User: Which surface of the target does this nanobody cover? The target is a methylated-DNA-[protein]-cysteine S-methyltransferase DNA binding domain-containing protein.

Target sequence: MEQGTFTDQVYQVVARIPYGRVATYGQIAFFIGAPRSARQVGNALSHTPSFLSLPCHRVVNRLGRTAPGWTEQRRLLEGEGVSFRENGTVDLARSLWRPEE

Starting nanobody: DVQLQESGGGSVQAGGSLTLSCTASGLNVSITVMGWYRQAPGKERELIATILNNGITFYKDSVQGRFIITRDNTGDNTKSTVTLQMNRLKPEDTAVYYCNTVDTRRGRETWGQGTRVTVSS

Predicted starting complex, target first:
């Protein structure tokens, strides 16, 4: 499977993450039919071209941690009303995107 | 530029069915995600159904099992028709329904004009 096709599927799911919600890398991998590929989802998003206006800031890891080195991600999420716990992770119980809920 | 034409709204009694259609042109089918939002009076607009270019779908729980989204990508890779079959309609499904596309390479979002659906008890 070519890397560009996988990356396009990742982008299509990311485009649907609602304002004020987050998705995990594993959740995105599940939705594109590659449930074991969460690391590869992370790689695709770490190389997202700056000209894409996709809401990549809405993606966090399974513990709700923001991307290392992206200091603005928390600010962007808080501006959307996403709550953070005291340990600096997103409160997934409140903010996780549940498209089938 | 992507252009959308919506059709299929109207009034129906509870338990009835309606089909919404959205024809999109000027898009790149392989990188464009499509779907439907709705906005009930006094409520925020909500995403209810999504379909990826490869046919993978996901639905809001309130419509799961009653609504079916399908996508017909015509052969020239620049046009797609998305259909929302709405079954067992309830008064709470009353809303304006919007077709939406996102070109994921440019991040460009396009919205339909909105199609009113009214479900009476």
């Amino acid at each position: 499977m070519e890397q560009g096709t996988f990356t396009d599927q990742v982008y299509q799911v990311v485009a649907r993450i609602p304002y004020g919600r987050v998705a995990t890398y594993g959740q995105i991998a599940f939705f594109i039919g590659a449930p074991r590929s969460a690391r590869q989802v992370g790689n695709a998003l770490s190389h997202t071209p700056s000209f894409l206006s996709l809401p990549c800031h809405r993606v966090v890891n399974r513990l709700g941690r923001t991307a290392p080195g992206w200091t603005e991600q928390r600010r962007l999420l808080e501006g959307e009303g996403v709550s953070f716990r005291e340990n600096g992770t997103v409160d997934l119980a409140r903010s996780l995107w549940r498209p089938e809920e | 530029d992507v252009q959308l034409q919506e059709s299929g709204g109207g009034s129906v009694q509870a338990g009835g069915s309606l089909t919404l259609s959205c024809t999109a042109s000027g898009l790149n089918v392989s990188i464009t995600v499509m779907g439907w939002y709705r906005q009930a009076p006094g409520k925020e607009r909500e995403l209810i159904a999504t379909i990826l270019n490869n046919g993978i779908t996901f639905y809001k729980d309130s419509v799961q099992g009653r609504f079916i989204i399908t996508r017909d990508n015509t052969g020239d890779n620049t046009k797609s028709t998305v259909t929302l079959q709405m079954n067992r309609l309830k008064p709470e499904d009353t809303a304006v329904y919007y077709c939406n596309t996102v070109d994921t390479r440019r991040g460009r979002e396009t919205w339909g004009q909105g199609t009113r659906v009214t479900v009476s008890s």

Reply: It covers the target's helical face from Asp8 to Arg16, a hydrophobic patch around Phe31 and Ile32, and the tail from Trp97 to Glu101. Numbering is sequential along each chain, without an antibody scheme. All structures and outcomes here are model predictions, so experiments might show different effects on binding.

User: What do the binder mutations p.Asn54Arg and p.Thr104Pro do together? Asn54 in CDR2 grazes target Gln9, while Thr104 in CDR3 packs against target Tyr11 and Gln12.

Reply: The modelled interface deteriorates sharply, with no reliable pose. Proline may distort CDR3, or arginine may crowd the helix, but their effects cannot be separated.

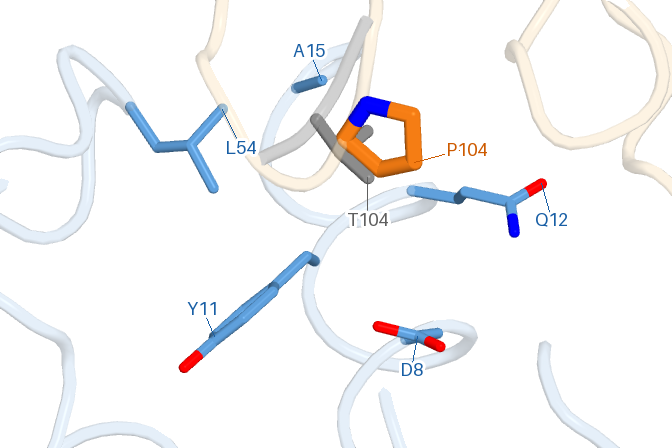
p.Thr104Pro overlaid on the earlier pose near target Tyr11 and Gln12, with the old side chain gray, the new one orange and target residues blue. Each close-up shows one of several predicted models, with close polar atoms joined by dashes; the text counts only contacts that most of the models share.

User: And p.Tyr59Phe with p.Arg105Tyr? Tyr59 in CDR2 brushes target Pro99 and Glu100, and Arg105 in CDR3 forms a salt bridge with target Asp8.

Reply: Again there is a large deterioration, and the binder cannot be placed confidently. Tyrosine has no positive charge to offer Asp8, a plausible cause, though both mutations may contribute.

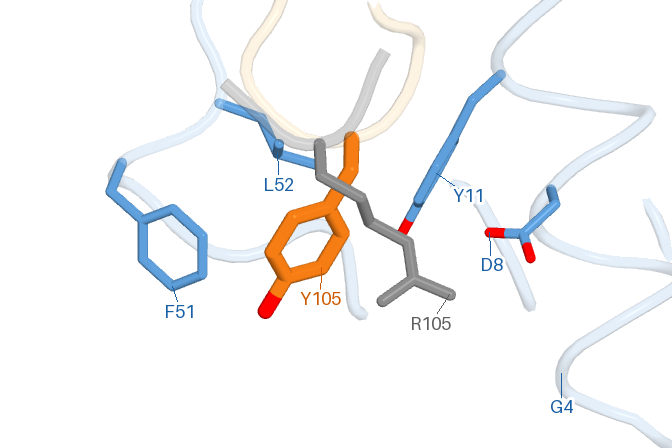
p.Arg105Tyr overlaid on the earlier pose near target Asp8 and Tyr11.

User: Ile56 in CDR2 rests against target Ile32. What about p.Ile56Met?

Reply: The modelled interface deteriorates in this background, and the pose becomes uncertain. Both side chains are hydrophobic, and the contacts offer no clear explanation.

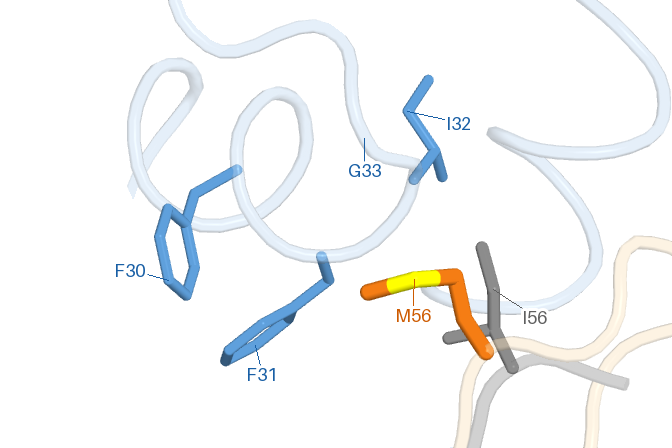
p.Ile56Met beside target Phe31, Ile32 and Gly33.

User: What does p.Arg105Asn do alone, at the position that pairs with target Asp8?

Reply: It makes the modelled interface deteriorate greatly, leaving no dependable pose. Short, neutral asparagine cannot form the salt bridge, which suggests that arginine's charge and reach matter here.

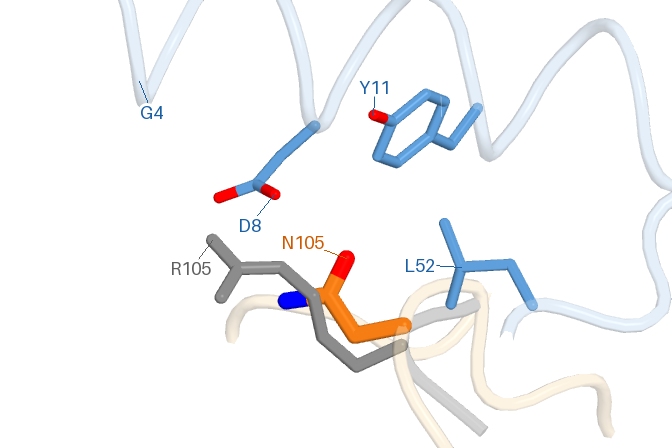
p.Arg105Asn overlaid on the earlier pose near target Asp8 and Tyr11.

User: How about p.Tyr59Arg with p.Asn100Asp? Tyr59 skims the target's tail, and Asn100 in CDR3 hydrogen-bonds to target Arg16.

Reply: The modelled interface improves greatly, making this variant the current lead. Asp100 forms a salt bridge with Arg16, while Arg59 still only skims Pro99 and Glu100. Binder Phe58 gains contact with target Glu100, and Arg105 with target Tyr11. The new charge pair is a likely reason, but arginine may also suit the acidic tail, and neither mutation is tested alone.

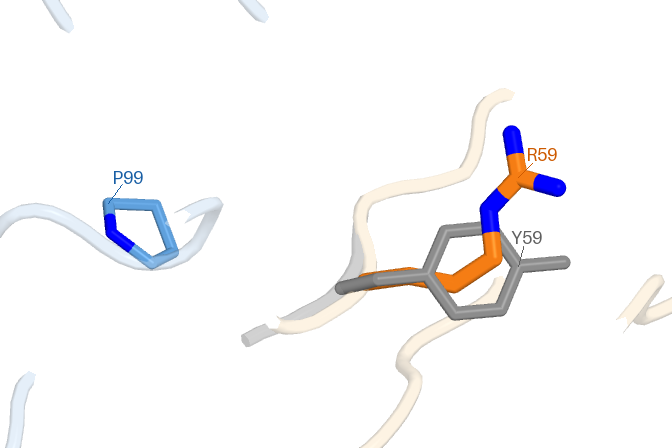
p.Tyr59Arg beside target Pro99.

User: On that lead, what about p.Val33Ser with p.Leu52Met? Val33 in CDR1 lies against target Gln12 and Arg16, and binder Leu52 in CDR2 against target Gln12 and Val13.

Reply: A steep deterioration follows, without a trustworthy pose. Serine offers less nonpolar surface and methionine is more flexible, so either could loosen the fit along the helix.

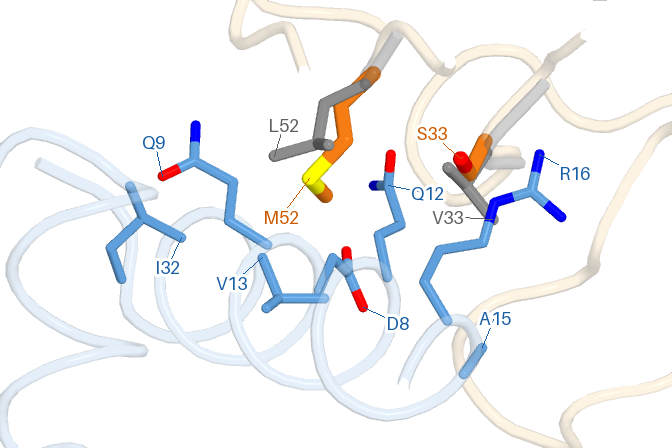
p.Val33Ser and p.Leu52Met overlaid on the earlier pose near target Gln12, Val13 and Arg16.

User: Thr32 in CDR1 has only glancing contact with target Gln12. How does p.Thr32His fare?

Reply: The modelled interface deteriorates. Histidine contacts Gln12 just as lightly. Binder Ile56 gains target Phe31 and Phe58 gains target Val13, but target Glu100 loses its packing with Phe58 and its backbone hydrogen bond with binder Asp61. The bulkier ring may shift the binder indirectly.

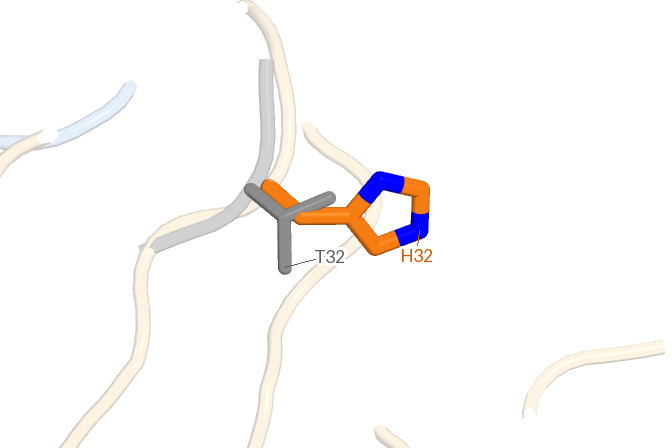
p.Thr32His, with no target residue close enough to draw.

User: What about p.Thr50Ile with p.Arg105Lys? Thr50 in CDR2 hydrogen-bonds to and packs against target Arg16. Arg105 pairs with target Asp8 and lies against target Tyr11 and Leu52.

Reply: The modelled interface deteriorates badly, and no convincing pose emerges. Isoleucine lacks threonine's hydroxyl, while lysine keeps the charge but lacks arginine's flat guanidinium group. Either loss could matter.

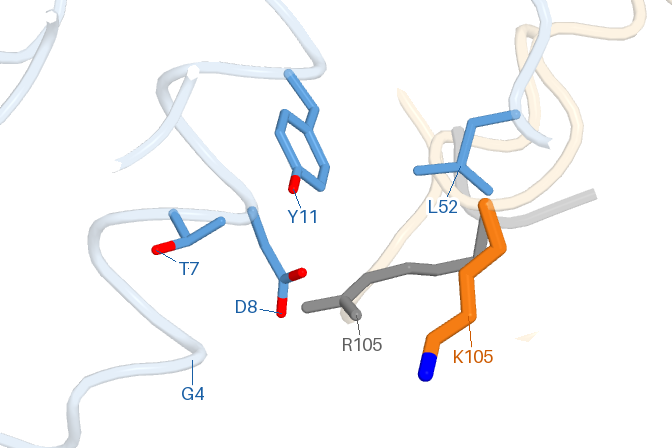
p.Arg105Lys overlaid on the earlier pose near target Asp8, Tyr11 and Leu52.

User: Asn28 in CDR1 has no lasting contact with the target. What does p.Asn28Asp do?

Reply: The modelled interface is essentially unchanged, so the lead stays. Aspartate finds no steady partner either, which probably explains the tolerance.

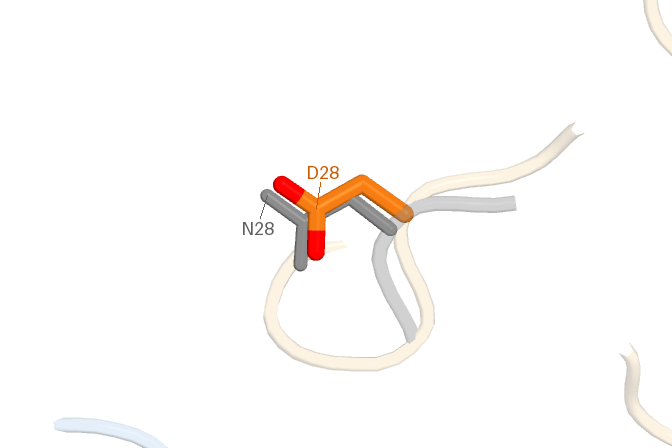
p.Asn28Asp, with no target residue near enough to show.

User: And p.Asn53Arg with p.Arg105Gly? Asn53 in CDR2 holds target Gln12 through packing and backbone and side-chain hydrogen bonds. Arg105 contacts target Asp8, Tyr11 and Leu52.

Reply: The deterioration is large, and the pose is unresolved. Glycine removes the side chain that pairs with Asp8, and arginine may be too long for Asn53's bonding geometry. Their shares are unknown.

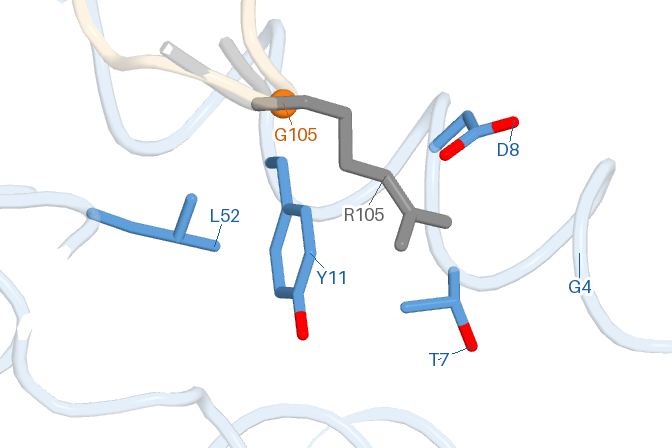
p.Arg105Gly overlaid on the earlier pose near target Asp8, Tyr11 and Leu52.

User: What does p.Ile56Met do with Arg59 and Asp100 present? Ile56 still touches target Ile32.

Reply: This time the modelled interface improves, and the variant becomes the current lead. Met56 reaches target Gly33 as well as Ile32. Binder Leu52 also gains target Ile32, and Asn54 settles against target Gln9. Since the same mutation does harm in the starting design, methionine's longer reach may help only once the binder is better anchored.

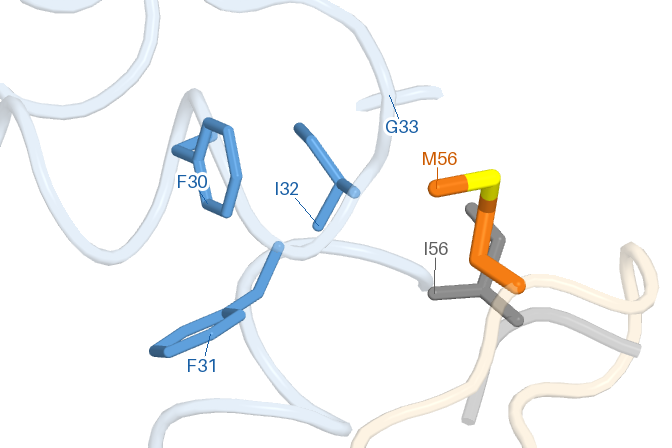
p.Ile56Met near target Phe30, Phe31, Ile32 and Gly33.

User: How about p.Gly35Leu with p.Arg59Val? Gly35 in CDR1 just grazes target Arg16, and Arg59 grazes target Pro99 and Glu100.

Reply: The modelled interface deteriorates severely, with no credible placement. Leucine may fill space that Arg16 needs, while valine removes a positive charge near the acidic tail. Either could be responsible.

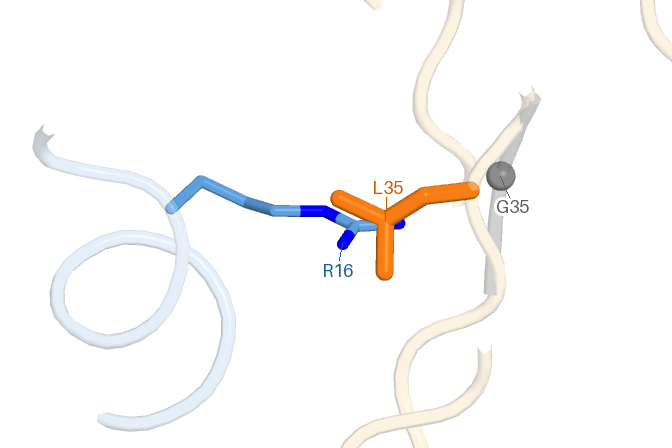
p.Gly35Leu overlaid on the earlier pose near target Arg16.

User: In CDR1, Ser30 makes a backbone hydrogen bond to target Gln12, which Thr32 brushes. What about p.Ser30Asp with p.Thr32Ser?

Reply: The modelled interface holds about level, and neither mutation is kept. Both contacts persist, probably because a backbone bond depends little on the side chain and serine resembles threonine.

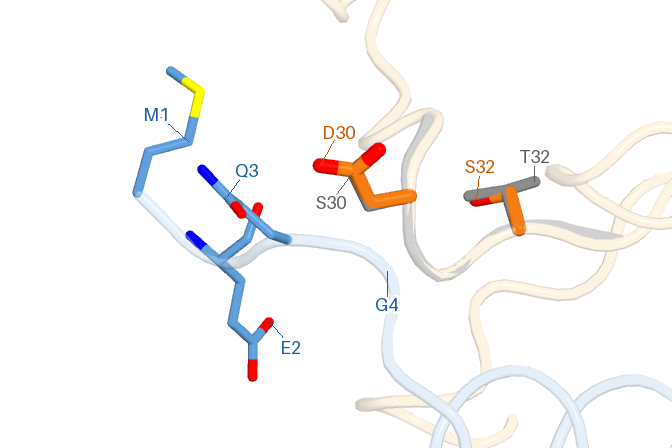
p.Ser30Asp and p.Thr32Ser near target Met1, Glu2, Gln3 and Gly4.

User: Arg108 in CDR3 makes no steady target contact. What happens with p.Arg108Glu?

Reply: The modelled interface deteriorates sharply. Glutamate makes no steady contact either, and binder Asn54 loses its packing against target Gln9. That hardly explains so large an effect, though the charge reversal might alter CDR3's shape or the overall electrostatics.

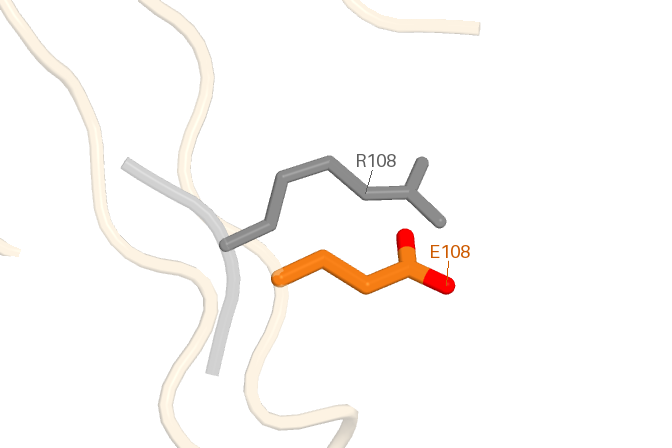
p.Arg108Glu, with no target residue within drawing range.

User: What about p.Thr50Ile alone? In the current lead, Thr50 hydrogen-bonds to target Arg16.

Reply: This one mutation brings a major deterioration and leaves the pose in doubt. Arg16 probably needs a small polar neighbor here, and isoleucine adds bulk while removing the hydroxyl. That could also account for the earlier variant pairing it with p.Arg105Lys.

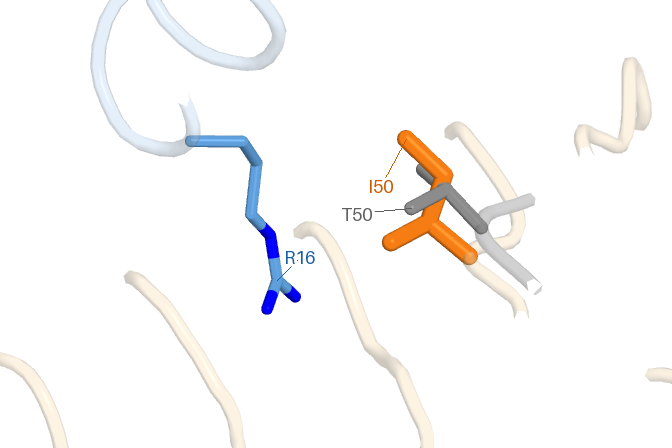
p.Thr50Ile beside target Arg16.

User: And p.Asp100Gln with p.Arg105Lys? Asp100 forms a salt bridge with target Arg16, and Arg105 forms one with target Asp8 while touching target Tyr11 and Leu52.

Reply: The modelled interface deteriorates greatly, and no pose is reliable. Neutral glutamine gives up the charge pairing with Arg16, a plausible cause. Lysine is never tested alone, so its own effect remains uncertain.

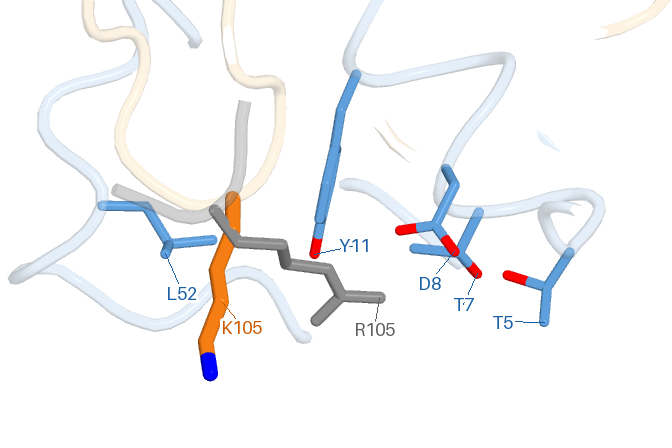
p.Arg105Lys overlaid on the earlier pose near target Thr7, Asp8 and Tyr11.

User: How does p.Val33Ile with p.Asn53Leu fare? Val33 sits against target Gln12 and Arg16, and Asn53 hydrogen-bonds to Gln12.

Reply: Here the deterioration is large, with no confident placement. Leucine cannot make asparagine's side-chain hydrogen bond, and isoleucine may crowd the helix, but the pair leaves the cause open.

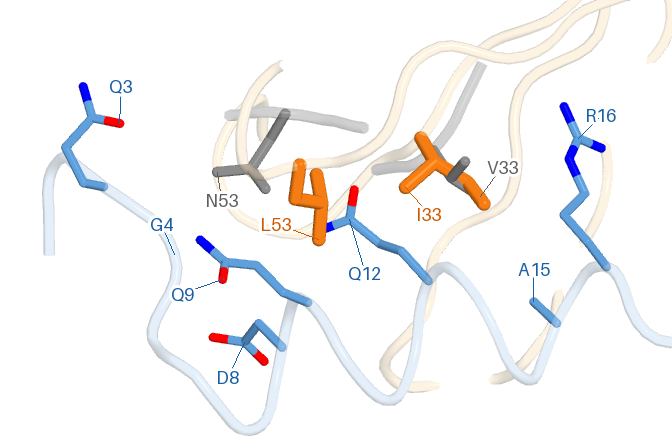
p.Val33Ile and p.Asn53Leu overlaid on the earlier pose near target Gln12 and Arg16.

User: Phe58 in CDR2 packs against target Arg16, Phe31, Trp97, Pro99 and Glu100. What does p.Phe58Ile do?

Reply: The modelled interface improves, and this variant becomes the current lead. Ile58 keeps only the contacts with Phe31 and Pro99, so added packing at this position is not the explanation. A smaller hydrophobic side chain may let the surrounding surfaces settle together more easily.

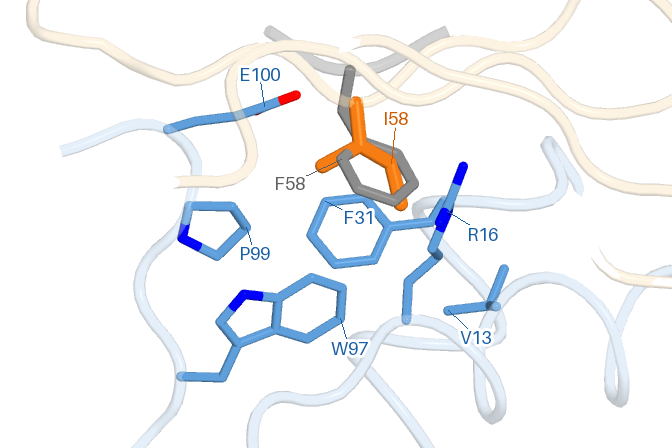
p.Phe58Ile among target Arg16, Phe31, Trp97, Pro99 and Glu100.

User: Which design is best overall?

Reply: That last variant, carrying p.Ile56Met, p.Phe58Ile, p.Tyr59Arg and p.Asn100Asp. Its modelled interface is greatly improved over the start, and its pose is predicted with confidence.

Final nanobody: DVQLQESGGGSVQAGGSLTLSCTASGLNVSITVMGWYRQAPGKERELIATILNNGMTIRKDSVQGRFIITRDNTGDNTKSTVTLQMNRLKPEDTAVYYCDTVDTRRGRETWGQGTRVTVSS

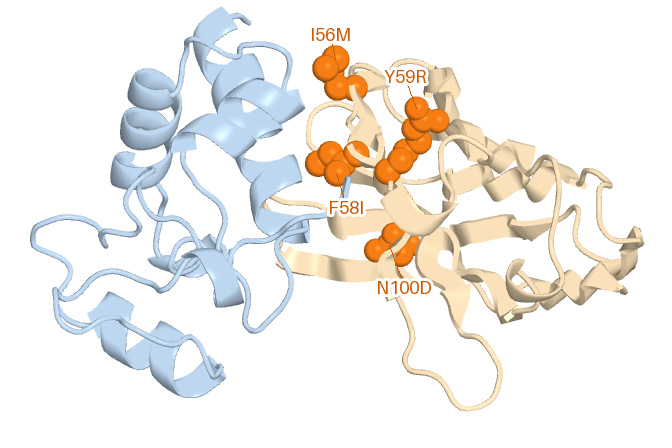
The whole final complex, with the target pale blue, the binder pale orange and side chains that differ from the start as orange spheres.

User: What does this target want from a binder?

Reply: The predictions favor complementary charges along the target's helix: binder Asp100 against target Arg16, and binder Arg105 against target Asp8 and Tyr11. Arg16 also takes hydrogen bonds from binder Thr50, Tyr37 and the Met34 backbone, so it appears to suit a polar pocket. Target Gln12 is held by the amide of binder Asn53, with binder Val33, Leu52 and Thr104 packed around it, although these are only mutated in pairs.

At the target's Phe31 and Ile32 patch, the predictions favor nonaromatic hydrophobic side chains: isoleucine at binder position 58 and, with Arg59 and Asp100 present, methionine at 56. Binder positions 28 and 30 appear to tolerate aspartate. The predictions argue against replacing Arg105, losing the hydroxyl at 50, placing histidine at 32, or reversing the charge at 108, even though that residue has no steady contact with the target.